# Reading a nanobody interface with a YybH family protein, swap by swap

Target, a YybH family protein from Aromatoleum evansii: MNKPVYTTALEAEAAFYDALARSDLDAMMQVWSEDDEVVCIHPDGARIVGLRAVHESWRQLFAGGTRLAVSVSQRIVAGNSLLATHNVIEHVALPGDERIAPPMIATNIYASGPRGWKMIMHHASPALETQHAVTHDGPRIVH

Starting nanobody (VHH): DVQLQASGGGSVQAGGSLRLSCVASQNVSSFSEVGWYRQVPGSQRERVALIVKGYIFYAGSVEGRFTISRDNAKNSIYLQMNNLKPEDSAVYYCRAVKDESYWGQGTQVTVSS

Predicted starting complex, target first:
């Protein structure tokens, strides 16, 4: 059997988060488009452009083999038959740790092409946490 | 082999701030995991703040007060510690993971009431 072809952006997204959770480089790189210029922005702000650089970035991140528990929620979908934009909240935990990471917000962009739906952009960043409210003349409203 | 040099510890009064630094002998962007641990005498090292595959995890006792970051240009990993409490007193160790775990030598943080 040939490698899987994703028939929807949702299938590609499920494969993306499964590969991320398992540190599976081969599975991860099957999700990314080979026909388009791709961009990956990791949660720490690193902006990676181009398939070769994106491949190397995931290889480095997966080299330790650490497993994560990953789920997504509150998916907002926009797009058409050629392009899909998903905005999700990522919930990530270390297996065996009582604590869950602060949630991340991700925008994932997929394109439909000859080989099915593929990721062309991943951008994850920290969700805005409630912190001390800071006004221009200092915090006044919240303790 | 990877070498990590930790610094920035010291003595501070409760409510104060310190910034720990850990300089790596290799590019910090090549590590799958980086983090800070702390240890008081007689106890095991405990996780304080980690970056794992770009995701950041904090111990509950430091969340909102401590911030982990890295600076690829300076090959460094930082821990900004604000609103320090006496129970934060410990030796702080940086750790990096590539093919195996590497540890810094530690830096002492002492918080007095």
């Amino acid at each position: 059997m040939n490698k899987p072809v994703y028939t929807t952006a949702l299938e590609a997204e499920a494969a993306f988060y499964d590969a991320l959770a398992r540190s599976d480089l081969d599975a991860m790189m099957q999700v990314w488009s080979e026909d388009d210029e791709v961009v990956c922005i990791h949660p720490d702000g690193a902006r990676i452009v181009g398939l070769r650089a994106v491949h190397e970035s995931w290889r480095q991140l997966f080299a330790g083999g650490t497993r994560l528990a990953v789920s997504v929620s509150q998916r907002i979908v926009a797009g058409n038959s050629l392009l899909a934009t998903h905005n999700v909240i990522e919930h990530v935990a270390l297996p065996g740790d009582e604590r869950i990471a602060p949630p991340m917000i991700a925008t994932n962009i997929y394109a439909s092409g000859p080989r099915g739906w593929k990721m062309i952009m991943h951008h994850a960043s920290p969700a805005l946490e409630t912190q001390h409210a800071v006004t221009h003349d200092g915090p006044r409203i919240v303790h | 082999d990877v070498q990590l040099q930790a610094s920035g510890g010291g003595s501070v009064q409760a409510g104060g701030s310190l910034r720990l630094s850990c300089v790596a002998s290799q590019n910090v962007s090549s590590f799958s995991e980086v983090g800070w641990y702390r240890q008081v005498p007689g106890s095991q090292r405990e996780r304080v703040a980690l970056i794992v595959k770009g995701y950041i995890f904090y111990a509950g006792s430091v969340e909102g007060r401590f911030t982990i970051s890295r600076d690829n240009a300076k090959n460094s990993i930082y821990l900004q510690m604000n609103n320090l409490k006496p129970e934060d007193s410990a030796v702080y160790y940086c750790r990096a993971v590539k093919d195996e775990s590497y540890w810094g030598q530690g830096t002492q943080v002492t918080v007095s009431s």

The target site combined a helical stretch around Leu61, strands bearing His42, Glu90, Val92 and Met104, and loops carrying Pro43, Asp44, Leu68 and Leu94. The nanobody met it mainly through CDR2. Numbering is sequential along each chain, with no antibody scheme.

All structures and outcomes here were computed, and none was tested experimentally. Each candidate was built from and compared with the parent, meaning the best design up to that point.

## Candidate 1: K53I

The binder's CDR2 Lys53 hydrogen-bonded to target Ser23 and the backbones of Leu20 and Thr66, and lay against Phe62 and Leu68. Isoleucine was predicted to improve binding and was carried forward.

The pose shifted, putting Ile53 against target His42, Pro43 and Leu61, with a backbone-to-backbone hydrogen bond to Asp44. Binder Leu50 gained target Leu94, while Ser32 lost its bond to target Gly64 and Val52 loosened from Thr66. A branched hydrophobe probably suited this largely nonpolar patch well enough to repay the lost bonds.

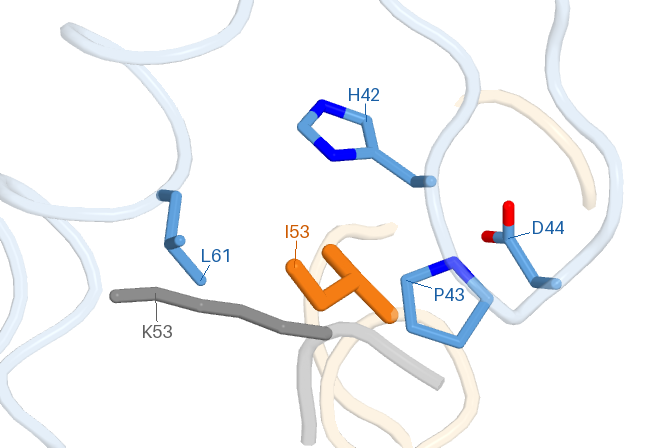
K53I with the old binder overlaid on the new pose, showing the old side chain in gray, the new in orange, and target His42, Pro43, Asp44 and Leu61 in blue. Only one of the repeated predictions is pictured each time, with dashes for its possible hydrogen bonds; only those that persist from model to model count as bonds in the text.

## Candidate 2: I53M/G54F

Ile53 held its new patch, while neighboring Gly54 only grazed target Pro43, Asp44 and Met104. Predicted binding was essentially unchanged, so the parent stayed.

Met53 moved toward target Phe62 and Leu68 while keeping Leu61, and Phe54 took over His42, Pro43 and Asp44. The ring may have compensated for losses elsewhere, including binder Tyr55's hydrogen bond to target Glu90.

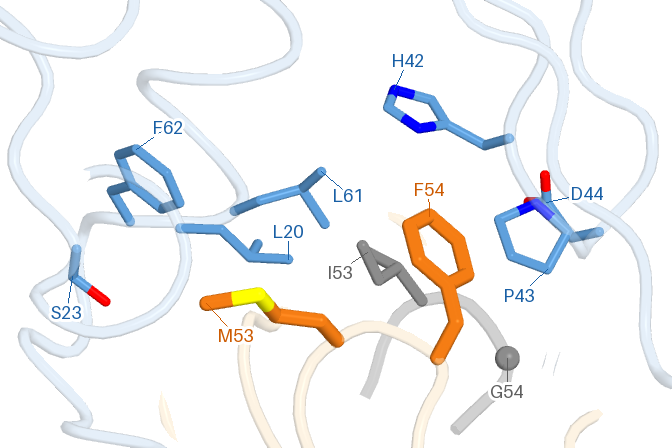
I53M/G54F with target His42, Pro43, Asp44, Leu61 and Phe62.

## Candidate 3: Y55G/I56F

In CDR2, Tyr55 rested on target Pro43, Leu68, Val92 and Met104 and bonded to Glu90, whereas Ile56 merely brushed Ala101 and Pro102. Together the swaps were predicted to impair binding severely.

No reliable pose emerged. Removing such a well-connected ring is the likelier cause, though Phe56 may have contributed.

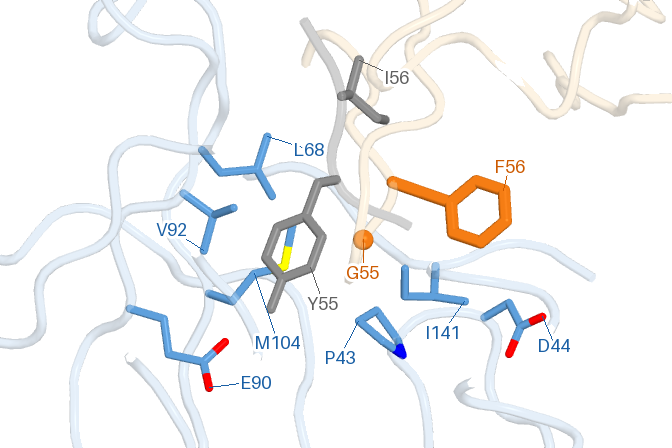
Y55G/I56F with target Pro43, Leu68, Glu90, Val92 and Met104.

## Candidate 4: S32M/D99E

CDR1 Ser32 touched target Leu61, and CDR3 Asp99 formed a salt bridge with target Arg59. This pair was predicted to improve binding and became the parent.

Met32 stretched along the target helix over Ser57, Gln60 and Leu61, and Glu99 kept the salt bridge. Broader packing is a plausible explanation, but glutamate's longer reach could also have helped.

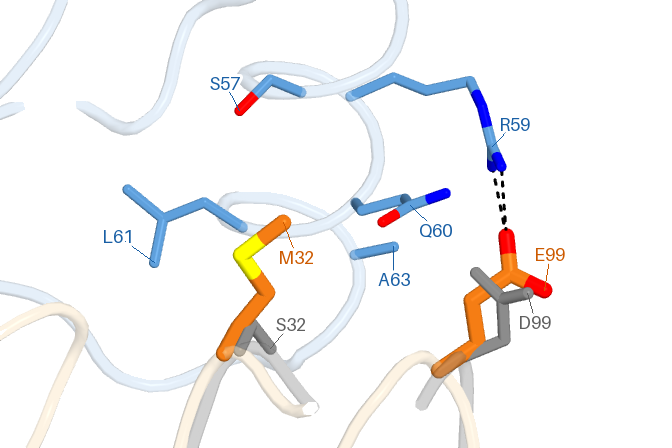
S32M/D99E with target Ser57, Arg59, Gln60 and Leu61.

## Candidate 5: M32S/I53M

Met32 covered the target helix, and Ile53 sat by His42, Pro43, Asp44 and Leu61. Replacing both was predicted to impair binding greatly.

The pose moved, with Ser32 keeping only Leu61 and Met53 turning toward Phe62 and Leu68. Binder Arg47 gained a salt bridge to target Asp97, but Tyr55 left target Pro43. Unlike in candidate 2, no Phe54 filled the vacated patch, which may have compounded the loss on the helix.

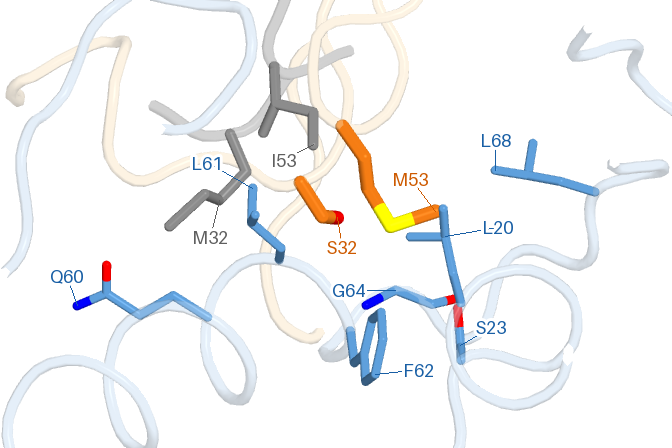
M32S/I53M with target Gln60, Leu61, Phe62 and Leu68.

## Candidate 6: V52N

CDR2 Val52 made only glancing contact with target Leu61 and Thr66. Asparagine was predicted to impair binding sharply, and the parent stood.

Asn52 skimmed those residues and Leu68, so the contacts did not explain the drop. Perhaps valine supported the loop's shape, or the amide fitted poorly among leucines.

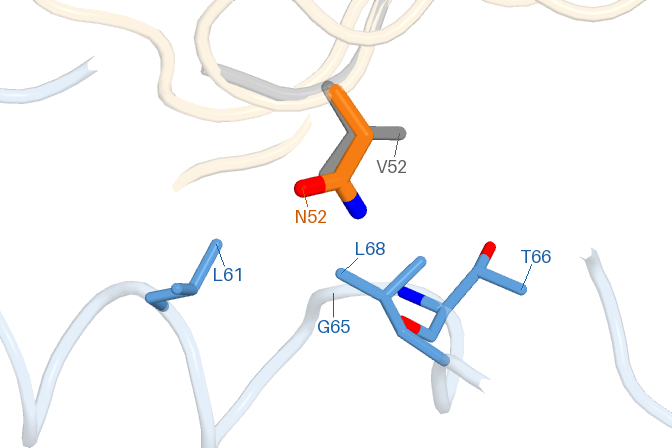
V52N with target Leu61, Thr66 and Leu68.

## Candidate 7: Y58D

CDR2 Tyr58 hydrogen-bonded through its backbone to target Arg99. With aspartate, predicted binding stayed about level, and the swap was not kept.

Asp58 formed a salt bridge with that arginine instead. Such pairs often barely repay the cost of shedding water, which may have applied here.

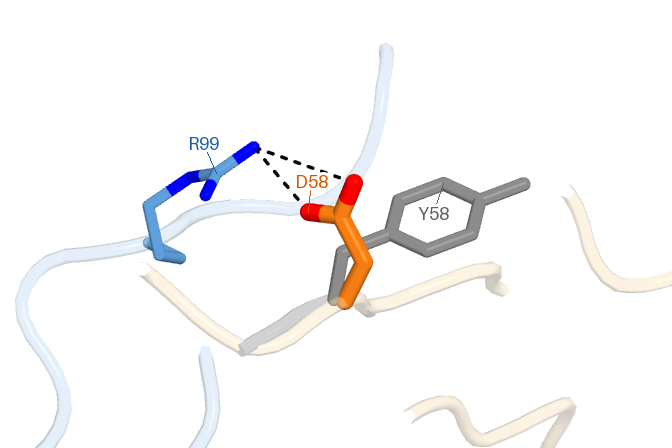
Y58D with target Arg99.

## Candidate 8: M32S/Y55W

Met32 lay along the target helix, and Tyr55 joined hydrophobic packing to its Glu90 bond. The prediction was for heavily impaired binding.

Trp55 retained the packing and added target Leu20 but lost Glu90, while Ser32 again reached only Leu61. Either loss could have been responsible, and a new bond from binder Glu33 to the target's Thr66 backbone did not make up for them.

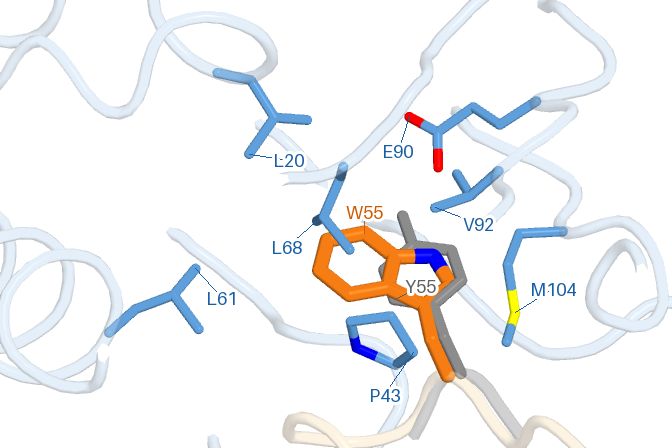
Y55W with target Leu20, Pro43, Leu68, Glu90, Val92 and Met104.

## Candidate 9: Y58W

This swap revisited Tyr58 and its backbone bond to target Arg99. Tryptophan made little difference to predicted binding, leaving the parent in place.

Trp58 preserved the bond and added contact with target Pro102. Since aspartate had fared similarly, this side chain probably mattered little.

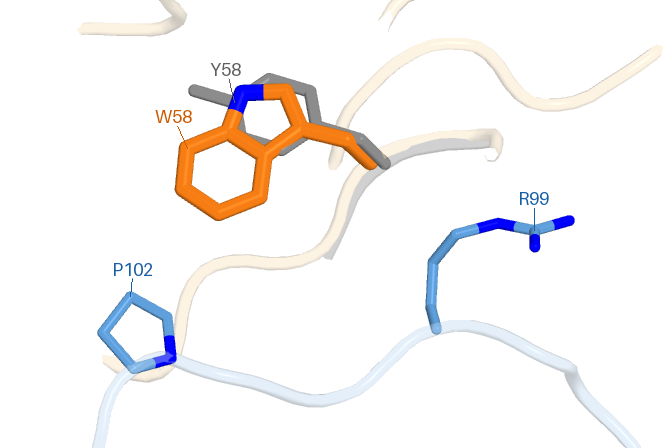
Y58W with target Arg99 and Pro102.

## Candidate 10: L50F/G54K

CDR2 Leu50 leaned on target Leu94, and Gly54 lay lightly against Pro43, Asp44 and Met104. The combination was predicted to impair binding drastically.

The complex could not be modelled with confidence. Crowding at Leu94 or a charge near Pro43 and Met104 might have been to blame, but neither swap was isolated.

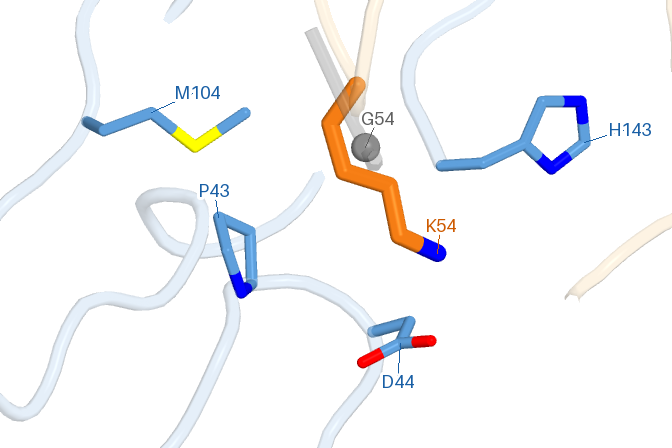
G54K with target Pro43, Asp44 and Met104.

## Candidate 11: G54N

Here Gly54, barely in contact with the target's Pro43 loop, changed alone. Asparagine was predicted to impair binding and was dropped.

Asn54 packed against Pro43 and Asp44 and bonded to the Pro43 backbone, so added contacts were no guide. Glycine may have eased the turn beside Ile53, although Phe54 had been tolerated when Met53 made room.

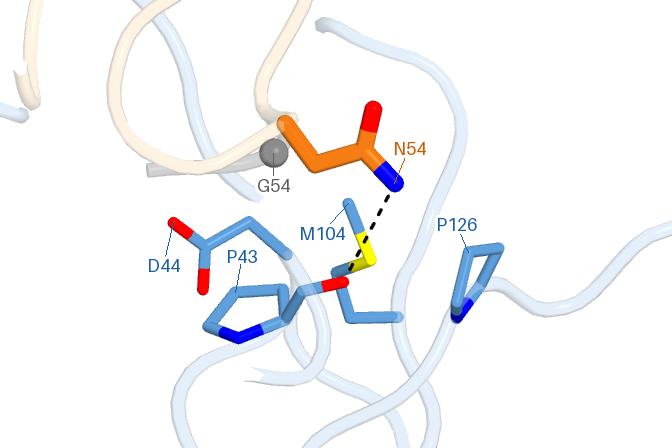
G54N with target Pro43, Asp44 and Met104.

## Candidate 12: Y55F/K98R

Tyr55 offered its hydroxyl to target Glu90, while CDR3 Lys98 just skirted Gln60 and Gly64. The two swaps were predicted to impair binding.

Phe55 kept the packing without the hydrogen bond, and Arg98 remained peripheral. The missing hydroxyl is the natural suspect, though Arg98 cannot be excluded and candidate 2 had absorbed the loss of that bond.

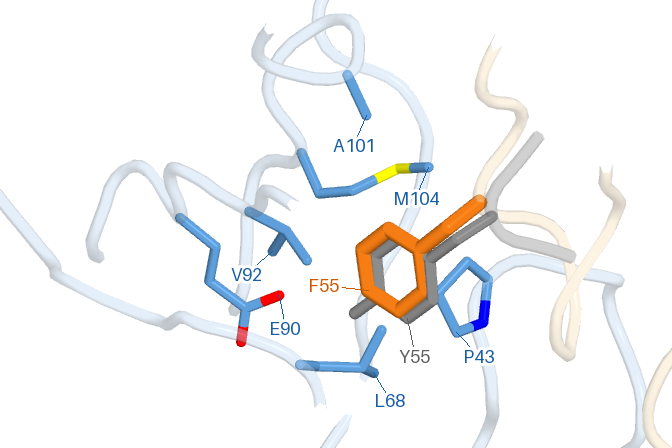
Y55F with target Pro43, Leu68, Glu90, Val92 and Met104.

## Candidate 13: I53V/I56K

Ile53 nestled against target His42, Pro43 and Leu61, with Ile56 at the fringe near Ala101 and Pro102. Binding was predicted to be impaired, so neither swap was retained.

Val53 kept the backbone bond to Asp44 but no longer reached Pro43, and Lys56 stayed marginal. One carbon less may have left the patch underfilled, though the lysine could share the blame.

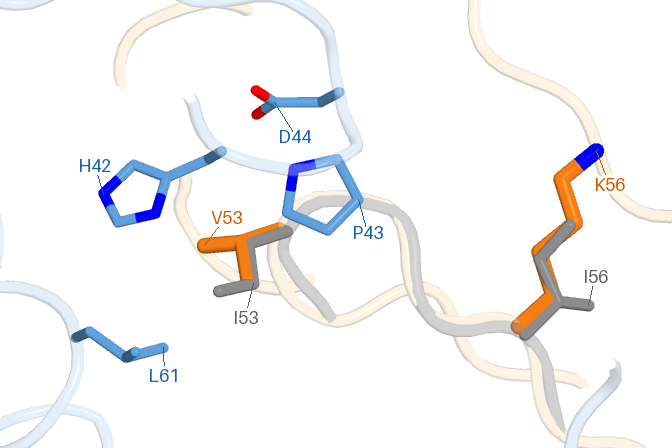
I53V/I56K with target His42, Pro43, Asp44 and Leu61.

## Candidate 14: I53V/G54P

Ile53 and Gly54 both faced the target's Pro43 loop, where Ile53 bonded to Asp44. Valine and proline were predicted to impair binding profoundly.

No dependable pose was found. Proline restricts the backbone and may have distorted CDR2, adding to any cost of valine.

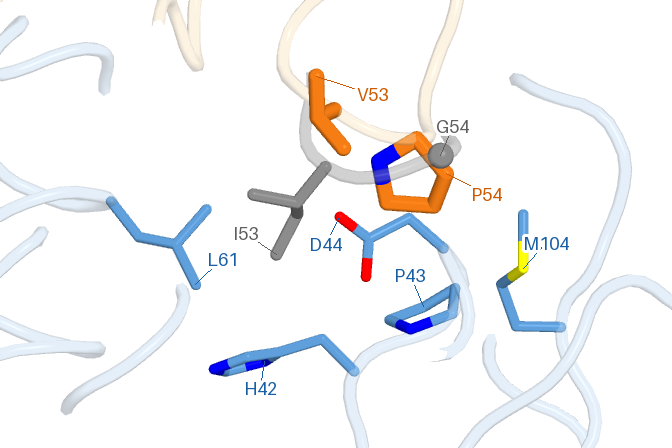
I53V/G54P with target His42, Pro43, Asp44 and Leu61.

## Candidate 15: I53A/G54I

Ile53 supplied the bulk against target His42, Pro43 and Leu61, while Gly54 hardly touched. Moving isoleucine one position along was predicted to impair binding badly.

The pose was again uncertain. Alanine probably emptied the patch, and the branched Ile54 may have strained the turn.

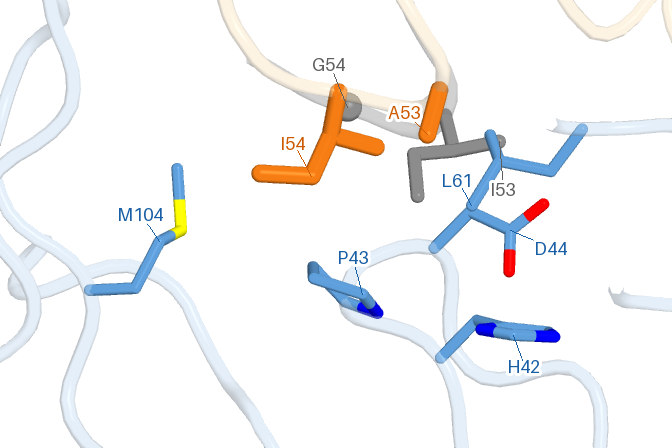
I53A/G54I with target His42, Pro43, Asp44, Leu61 and Met104.

## What the target wants

The best design was candidate 4, carrying S32M/K53I/D99E. It had a confidently modelled interface and was predicted to bind far better than the start.

Final sequence: DVQLQASGGGSVQAGGSLRLSCVASQNVSSFMEVGWYRQVPGSQRERVALIVIGYIFYAGSVEGRFTISRDNAKNSIYLQMNNLKPEDSAVYYCRAVKEESYWGQGTQVTVSS

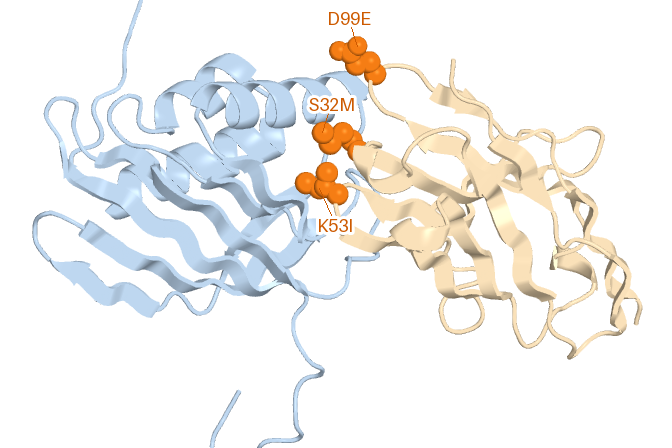
The final complex, with the target pale blue, the binder pale orange and side chains changed from the start as orange spheres.

The predictions favored a hydrophobic CDR2 core, with Ile53 against target His42, Pro43 and Leu61, and Tyr55 packing by Val92 and Met104 while reaching Glu90. Binder Leu50 and Phe57 extended this surface over target Leu94, though Phe57 was never varied. Met32 on the helix and Glu99 opposite target Arg59 were favored as a pair. Position 58 accepted both acidic and aromatic side chains without gain.

The predictions argued against asparagine at 52 or 54 and, from paired swaps only, against shrinking 32 or 53 or replacing Tyr55. Glycine was the safest choice at 54, where bulk was tolerated only as phenylalanine beside Met53. Extra polar contacts alone brought no predicted benefit.